# Fitting an antibody to an acidic face of glutaredoxin-4

A protein surface that mixes acidic and greasy side chains sets a binder two tasks. It has to cover the nonpolar patches, and it has to avoid stripping water from nearby carboxylates without offering them a partner. The glutaredoxin domain of monothiol glutaredoxin-4 from Schizosaccharomyces pombe presents such a surface.

Target sequence: NERLSTLTNAHNVMLFLKGTPSEPACGFSRKLVGLLREQNVQYGFFNILADDSVRQGLKVFSDWPTFPQLYIKGEFVGGLDIVSEMIENGELQEMLPN

The binder is an antibody Fv with heavy (HC) and light (LC) variable domains.

Starting design: VH: QVQLQESGPGLVKPSETLSLTCTVSGFSVNKAIWHWVRQAPGKGLEWLGVIDYNGKTHYNTPFTSRLTISVDTSKNQFSLKLSSVTAADTAVYYCARQYPLMLGHWGQGTLVTVSS VL: EIVLTQSPDFQSVTPKEKVTITCRASQSVKRNLHWYQQKPDQSPKLLIKIASIRDSGIPSRFSGSGSGTDFTLTINSLEAEDAATYYCQQRKKKIMTFGQGTKLEIK

Predicted complex (target, then binder):
């Protein structure tokens, strides 16, 4: 889907979450926002509750059924579990744009 | 569609170096994380090592002194060299792509026999 | 490092039966435990990711559960094509380990 490719590439780091970073709408989204803040990561975001076609489309696009979803340089990186492990292992910083 | 194909000699003499290449189609080798896994006849899967986007490698502990994994971006390939082989290194060797943290794409595998 | 121990090593099964395979990790891997199926003379195929999420195209009779150190793969109503060896796998600090495998054969 061209729209999903456009959205996932809108910023070098893109977060798709339930709610917004200032008012996350679920615990998983809240936790990931917190982790990105601790890592001092700059990112764009999209509230998937505001657009159900984007919400459902991203599940197919990434082959990943849950949110939040993090994209770096347009590539799906993972949700809370994956990103948390990457942070614990020091791997997230290796993937960030320079 | 991403496709992986292992290639190399099927027979290697003891004490020599086993050398295999994985040719990647449908994806750029420098934009993913690549693994080698092997399976001795009748045995389970044994992880050998990984090379990331930056060329940094991590090897399974028993292989750290003998294993080299490298990337050739001009040929869209990555490779494995395993030195000082013995009969215990006889196995089917697989290349695989990591996404995001699990191995969703595998080559068909190539049998390498170590024998005099 | 982290050792994954599967049980049983081998099981002879009848079609339509419910089959349960376990994987125990030597230390917690949270939910970062994945399952693969390997049919005879074929490459491994990703089956379940993150303990419980089926990979694309995997039949609904396959399910996974667990967290921490204890994980289960369940096949509801086994089919003949499910005769294969099943492996669990974890990844931590870029190091992967596999369980020793569980072979299912049809009676």
């Amino acid at each position: 889907n061209e729209r999903l490719s456009t959205l996932t590439n809108a910023h070098n780091v893109m977060l798709f979450l339930k709610g917004t970073p200032s008012e996350p709408a679920c615990g998983f989204s809240r936790k990931l926002v917190g982790l990105l803040r601790e890592q001092n990561v700059q990112y764009g975001f999209f509230n998937i509750l505001a657009d159900d076609s984007v919400r459902q489309g991203l599940k197919v696009f990434s082959d990943w059924p849950t949110f939040p979803q993090l994209y770096i340089k347009g590539e799906f990186v993972g949700g809370l579990d994956i990103v948390s492990e990457m942070i614990e292992n020091g791997e997230l910083q290796e993937m960030l744009p320079n | 569609q991403v496709q992986l194909q292992e290639s190399g000699p099927g027979l290697v003499k003891p004490s020599e170096t086993l050398s295999l290449t994985c040719t990647v189609s449908g994806f750029s080798v420098n934009k993913a994380i690549w693994h080698w896994v092997r399976q001795a006849p009748g045995k389970g899967l044994e992880w050998l090592g990984v090379i990331d986007y930056n060329g940094k490698t991590h090897y399974n502990t028993p292989f750290t002194s003998r294993l080299t994994i490298s990337v050739d971006t001009s040929k869209n390939q990555f490779s494995l060299k395993l030195s000082s082989v013995t009969a215990a290194d006889t196995a089917v060797y697989y290349c695989a792509r990591q996404y995001p943290l699990m191995l969703g794409h595998w080559g068909q595998g190539t049998l390498v026999t170590v024998s005099s | 490092e982290i050792v994954l121990t599967q049980s049983p090593d081998f099981q002879s099964v009848t079609p339509k039966e419910k089959v349960t395979i376990t994987c125990r990790a030597s230390q917690s891997v949270k939910r970062n435990l994945h399952w693969y199926q390997q049919k005879p003379d074929q490459s491994p195929k990703l089956l379940i990711k993150i303990a419980s999420i089926r990979d694309s195209g995997i039949p609904s009779r396959f399910s996974g559960s667990g967290s921490g150190t204890d994980f289960t793969l369940t096949i509801n109503s086994l089919e003949a094509e499910d005769a294969a060896t099943y492996y669990c796998q974890q990844r931590k600090k870029k190091i992967m380990t596999f369980g020793q495998g569980t072979k299912l054969e049809i009676k």

Binder residues carry an HC or LC label, and unlabelled residues belong to the target. Numbering is sequential along each chain and follows no antibody scheme. All structures and changes in binding here are computed, and none has been checked by experiment.

The site's helices carry the acids D81, E85, E88, E91 and E94 alongside nonpolar I82, M86 and M95. Nearby lie a strand bearing E75, F76 and V77, and a loop bearing W64. Each candidate is compared with its parent, the best design up to that point.

## 1. LC K93Y

The LC K93Y variant is predicted to bind about as well as the parent. The CDR-L3 lysine makes a backbone hydrogen bond with N89, which in principle need not depend on its side chain. The tyrosine variant cannot be placed reliably, so whether that bond survives is unknown. The parent stays.

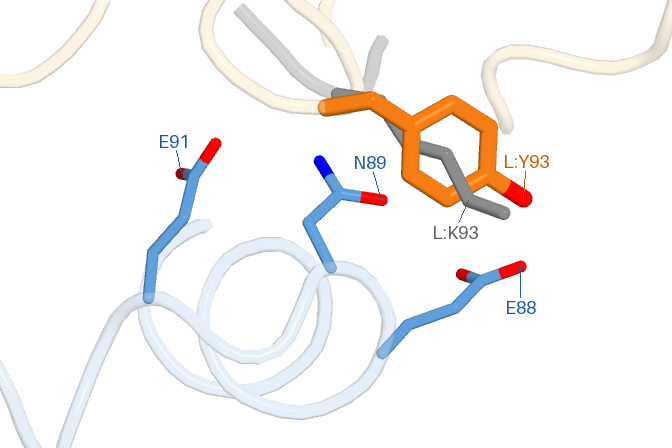
LC K93Y near target E88, N89 and E91, with the old side chain gray, the new one orange and target residues blue. Dashes in these pictures mark polar contacts in a single prediction; the text goes by what most predictions agree on, which may be fewer bonds.

## 2. HC L101I

Changing to HC L101I gives a much tighter predicted hold on the target. The CDR-H3 leucine rests against I82, E85 and M86, while isoleucine keeps only I82. Its neighbours gain, however: HC Y99 meets S62 and hydrogen bonds to its backbone, and HC P100 reaches W64. HC Y53 loses M95.

Isoleucine branches closer to the backbone than leucine, so the benefit may come from how it shapes the loop. This candidate becomes the parent.

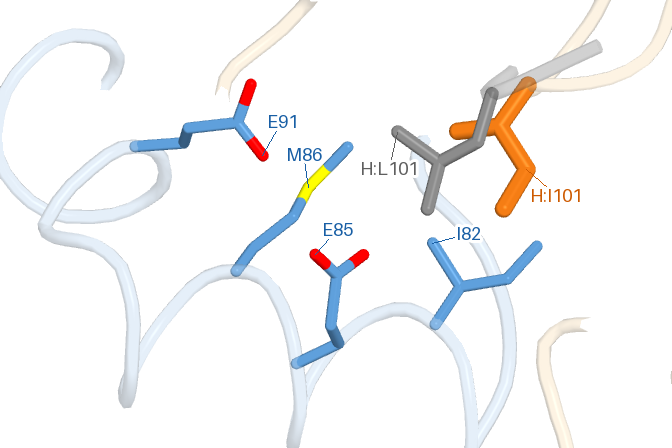
HC L101I beside target I82, E85, M86 and E91.

## 3. LC K30R and LC R91L

Under LC K30R and LC R91L, computed affinity moves upward. In CDR-L1, lysine's salt bridge to E88 gives way to an arginine that lies along E85 and E88 and pairs with E85. In CDR-L3, the old arginine's salt bridge to E91 disappears, and leucine only grazes N89 and E91.

The pose shifts too. HC R97 gains a salt bridge to E75, HC Y53 settles against E94 and M95, and the recent CDR-H3 contacts with S62 and W64 are lost. This comparison cannot divide the credit between the substitutions, and both carry forward.

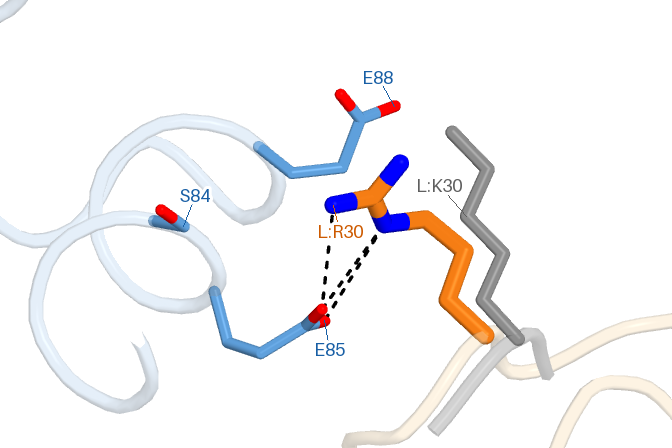
LC K30R near target S84, E85 and E88, with the old binder laid onto the new pose.

## 4. HC Y99K

The HC Y99K variant is modelled as binding far less tightly than the parent. This CDR-H3 tyrosine now covers E75, F76, V77 and M95 and hydrogen bonds to the E75 backbone. No dependable pose emerges with lysine. A positive charge might seem to suit E75, but a thin, flexible chain is probably a poor replacement for a broad ring. Tyrosine stays.

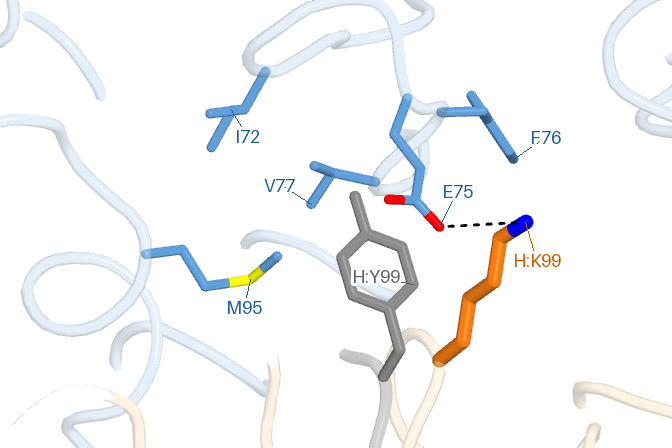
HC Y99K among target I72, E75, F76, V77 and M95.

## 5. HC Y99V

With HC Y99V introduced, predicted affinity falls steeply. Valine is nonpolar, but it is short and has no hydroxyl, so it is unlikely to span the strand and M95 as tyrosine does. Its own contacts are uncertain. Together with the lysine result, this suggests that neither length nor greasiness alone is enough here. The parent is unchanged.

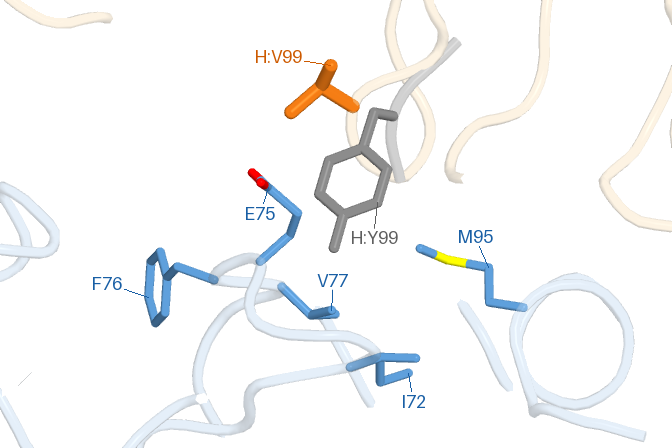
HC Y99V among target I72, E75, F76, V77 and M95.

## 6. HC I33H and HC Q98D

For HC I33H with HC Q98D, the computed verdict is a badly impaired binder. Both original residues merely brush E91. The CDR-H1 histidine contacts E94 and M95 and bonds to the E94 backbone, while the CDR-H3 aspartate skims M95. Other CDR-H1 residues pick up K73 and E75.

Against those gains, HC Y99 loses its hydrogen bond and packing with E75, and HC Y53 loses E94. Those losses, or an added acid facing an acidic surface, may outweigh the new contacts. Neither substitution is kept.

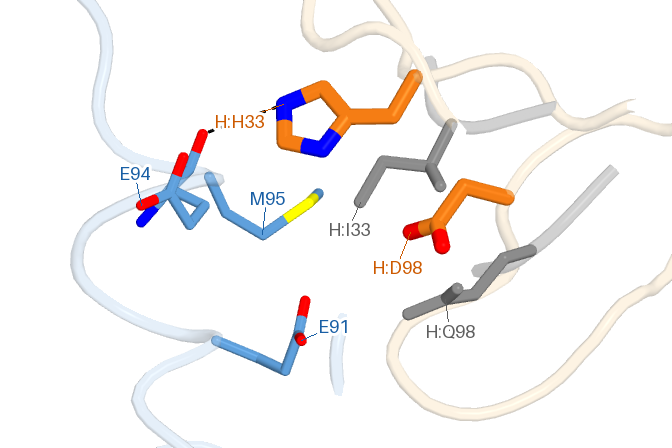
HC I33H and HC Q98D near target E91, E94 and M95.

## 7. LC R30Y

The LC R30Y variant is expected to bind far less avidly than the parent. Arginine lies against E85 and E88 and forms a salt bridge with E85, which neutral tyrosine cannot do. That loss is a plausible cause, although the variant's pose is too uncertain to confirm it. Arginine remains.

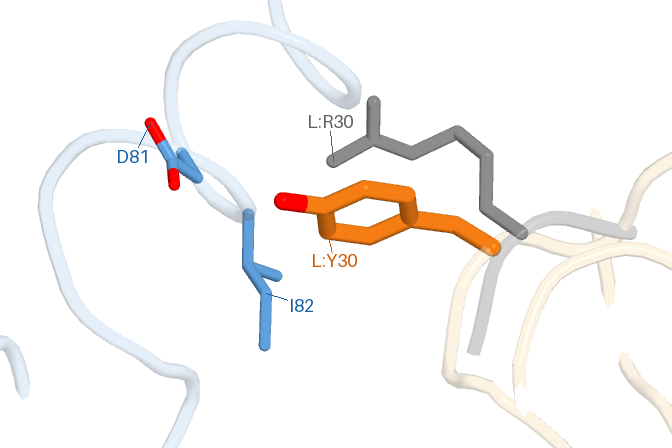
LC R30Y near target D81 and I82, with the old binder laid onto the new pose.

## 8. LC R30K

The change LC R30K greatly loosens the predicted hold, and it is dropped. Lysine keeps the charge, yet the model finds no trustworthy placement. Because this restores the starting residue while retaining LC L91, it isolates the value of arginine in this parent. Its flat guanidinium group may engage E85 and lie along E88 in a way that lysine's amine cannot.

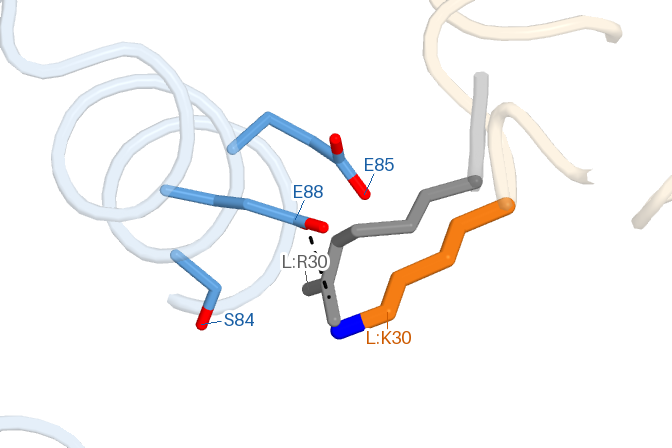
LC R30K beside target S84, E85 and E88.

## 9. LC I50Y

Under LC I50Y, modelled affinity moves sharply downward. The CDR-L2 isoleucine sits against I82 and E85. Tyrosine retains both, adds D81 and hydrogen bonds to its backbone, and LC R30 gains a salt bridge to E88.

However, HC I101 loses the contacts with E85 and M86 that it has in this parent, and LC R30 no longer lies against E85. The larger ring may win local contacts at the cost of its neighbours' fit. Isoleucine stays.

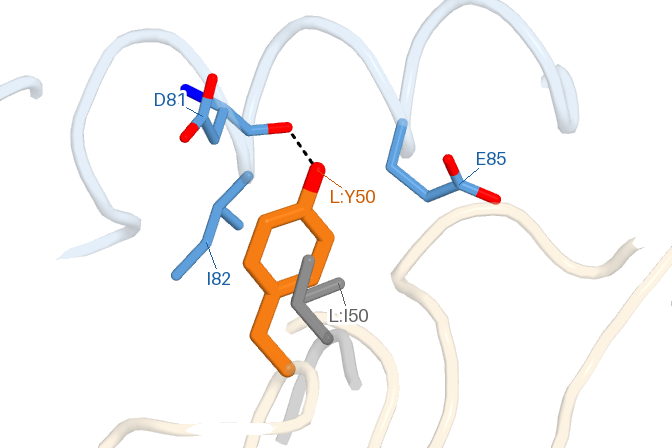
LC I50Y beside target D81, I82 and E85.

## 10. HC P100L

The HC P100L variant binds much less tightly than the parent in the prediction. Proline nestles against V77 and M86, and leucine yields no reliable pose to compare. Both are nonpolar, so the difference probably lies in proline's compact shape or its restraint of the CDR-H3 backbone. Proline is retained.

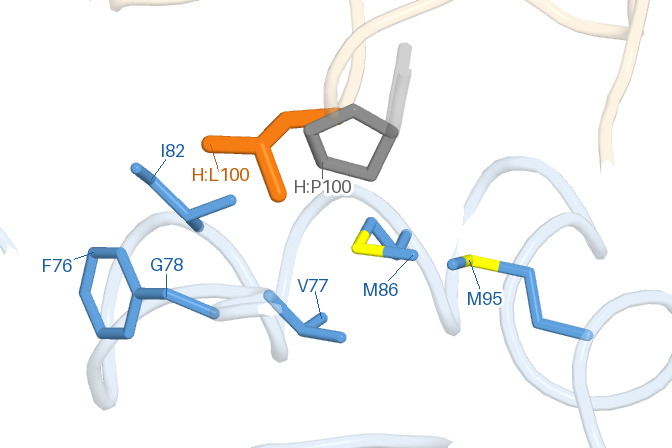
HC P100L among target F76, V77, G78, I82, M86 and M95.

## 11. HC Y53E and LC K93L

With HC Y53E and LC K93L introduced, computed affinity drops a long way. The CDR-H2 tyrosine leans on E94 and M95, whereas glutamate finds no lasting contact. The antibody adopts a different pose, in which LC L93 touches D63 and the backbone bond to N89 is gone.

The pair makes the binder more negative, and repulsion from E94 is a reasonable suspect, but the two effects cannot be separated. Both substitutions are discarded.

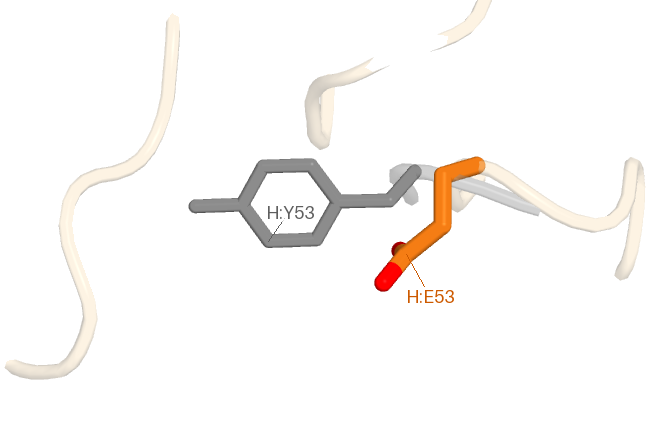
HC Y53E, with the old binder laid onto the new pose and no target residue close enough to draw.

## 12. LC R31N

The predicted verdict on LC R31N is a much poorer binder. The CDR-L1 arginine forms a salt bridge with D81. Asparagine turns up in a different pose, against E75 and making hydrogen bonds involving the backbone at K73 and E75. The charge pair with D81 may therefore help orient the antibody, and the parent keeps it.

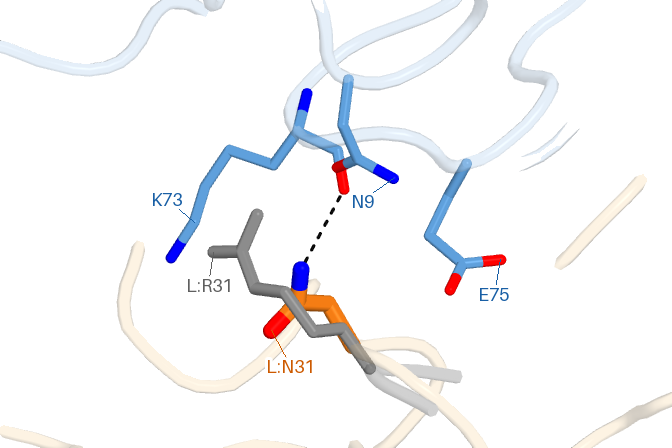
LC R31N near target N9, K73 and E75, with the old binder laid onto the new pose.

## 13. HC I101H and LC K94R

The variant with HC I101H and LC K94R is expected to bind less avidly than the parent. Isoleucine contacts E85, M86 and E91, while the more polar histidine meets only I82. The CDR-L3 lysine pairs with E91 and E94, but arginine holds only E91.

The pose shifts, returning CDR-H3 to S62 and W64 and taking HC Y53 off E94 and M95. Poorer packing or the missing salt bridge could be responsible. Neither substitution carries forward.

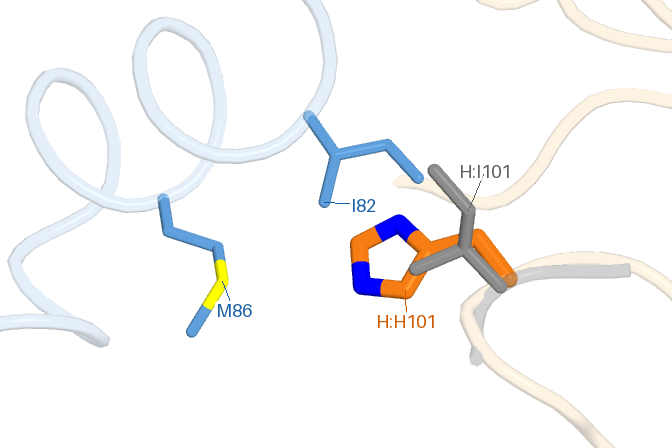
HC I101H near target I82 and M86, with the old binder laid onto the new pose.

## 14. HC Y53R

The change HC Y53R makes the modelled hold slightly tighter. Arginine keeps tyrosine's contact with M95 but gives up E94, so the contacts do not explain the gain. General attraction to the acidic surface may contribute, though no salt bridge appears. This candidate becomes the parent.

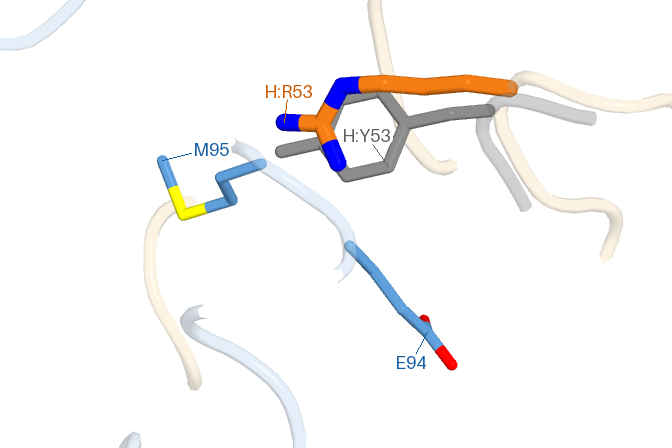
HC Y53R beside target E94 and M95.

## 15. HC D52Y

Under HC D52Y, predicted affinity rises. The CDR-H2 aspartate holds a negative charge close to E94. Tyrosine removes that charge, rests against E91 and E94, and hydrogen bonds to E91. Nearby, HC R53 now bonds to the backbones of E94 and L96, and HC I33 reaches M95.

Relief of repulsion and a closer fit probably both help. The substitution joins the parent.

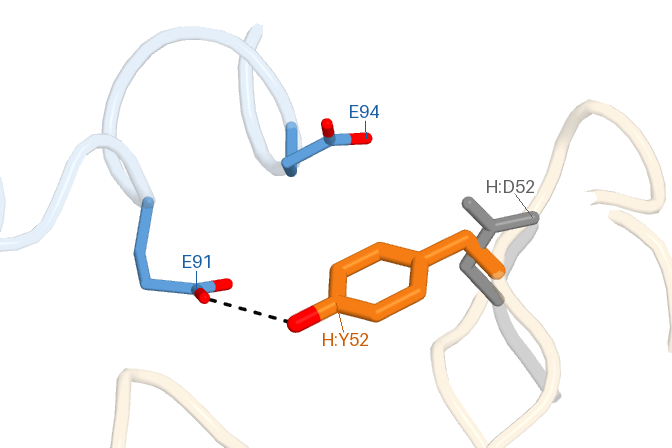
HC D52Y beside target E91 and E94.

## 16. LC R30H

The LC R30H variant is computed to bind far less tightly than the parent. Its pose is unresolved, but histidine is shorter than arginine and mostly neutral, so it is unlikely to reproduce the E85 salt bridge. As with tyrosine and lysine, the result suggests that this position needs arginine's charge and shape together. The parent stands.

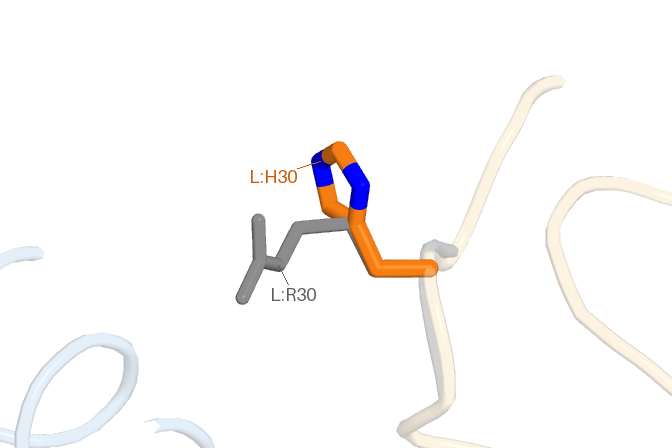
LC R30H, with the old binder laid onto the new pose and no target residue close enough to draw.

## What this target wants from a binder

The best design in the series is candidate 15, which carries HC D52Y, HC Y53R, HC L101I, LC K30R and LC R91L. It is predicted to bind far better than the start, and its interface is modelled with confidence.

Final design: VH: QVQLQESGPGLVKPSETLSLTCTVSGFSVNKAIWHWVRQAPGKGLEWLGVIYRNGKTHYNTPFTSRLTISVDTSKNQFSLKLSSVTAADTAVYYCARQYPIMLGHWGQGTLVTVSS VL: EIVLTQSPDFQSVTPKEKVTITCRASQSVRRNLHWYQQKPDQSPKLLIKIASIRDSGIPSRFSGSGSGTDFTLTINSLEAEDAATYYCQQLKKKIMTFGQGTKLEIK

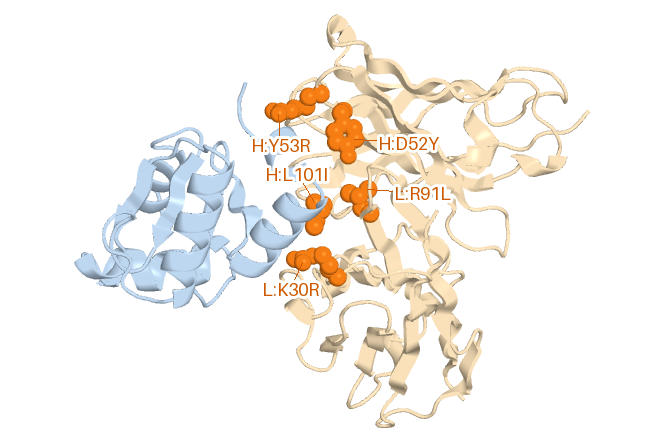
The whole final complex, with the target pale blue, the binder pale orange and side chains that differ from the start as orange spheres.

At the centre, the predictions favor a closely fitted CDR-H3. That means a tyrosine at HC 99 to span V77 and M95 and bond to the E75 backbone, a compact proline at HC 100 against V77 and M86, and isoleucine over leucine at HC 101. Beside them, LC 50 suits a modest aliphatic side chain on I82.

Around that core, they favor partners for the acids: LC R30 for E85, LC R31 for D81, LC K94 for E91 and E94, and HC R97, which is never varied, for E75. In CDR-H2, they prefer a neutral hydrogen-bonding ring at HC 52 and, slightly, arginine at HC 53.

They argue against acidic side chains near E91 and E94, extra bulk at LC 50 or HC 100, and treating lysine as interchangeable with arginine at LC 30. They also caution against gaining contacts at one position when the price is the fit of CDR-H3.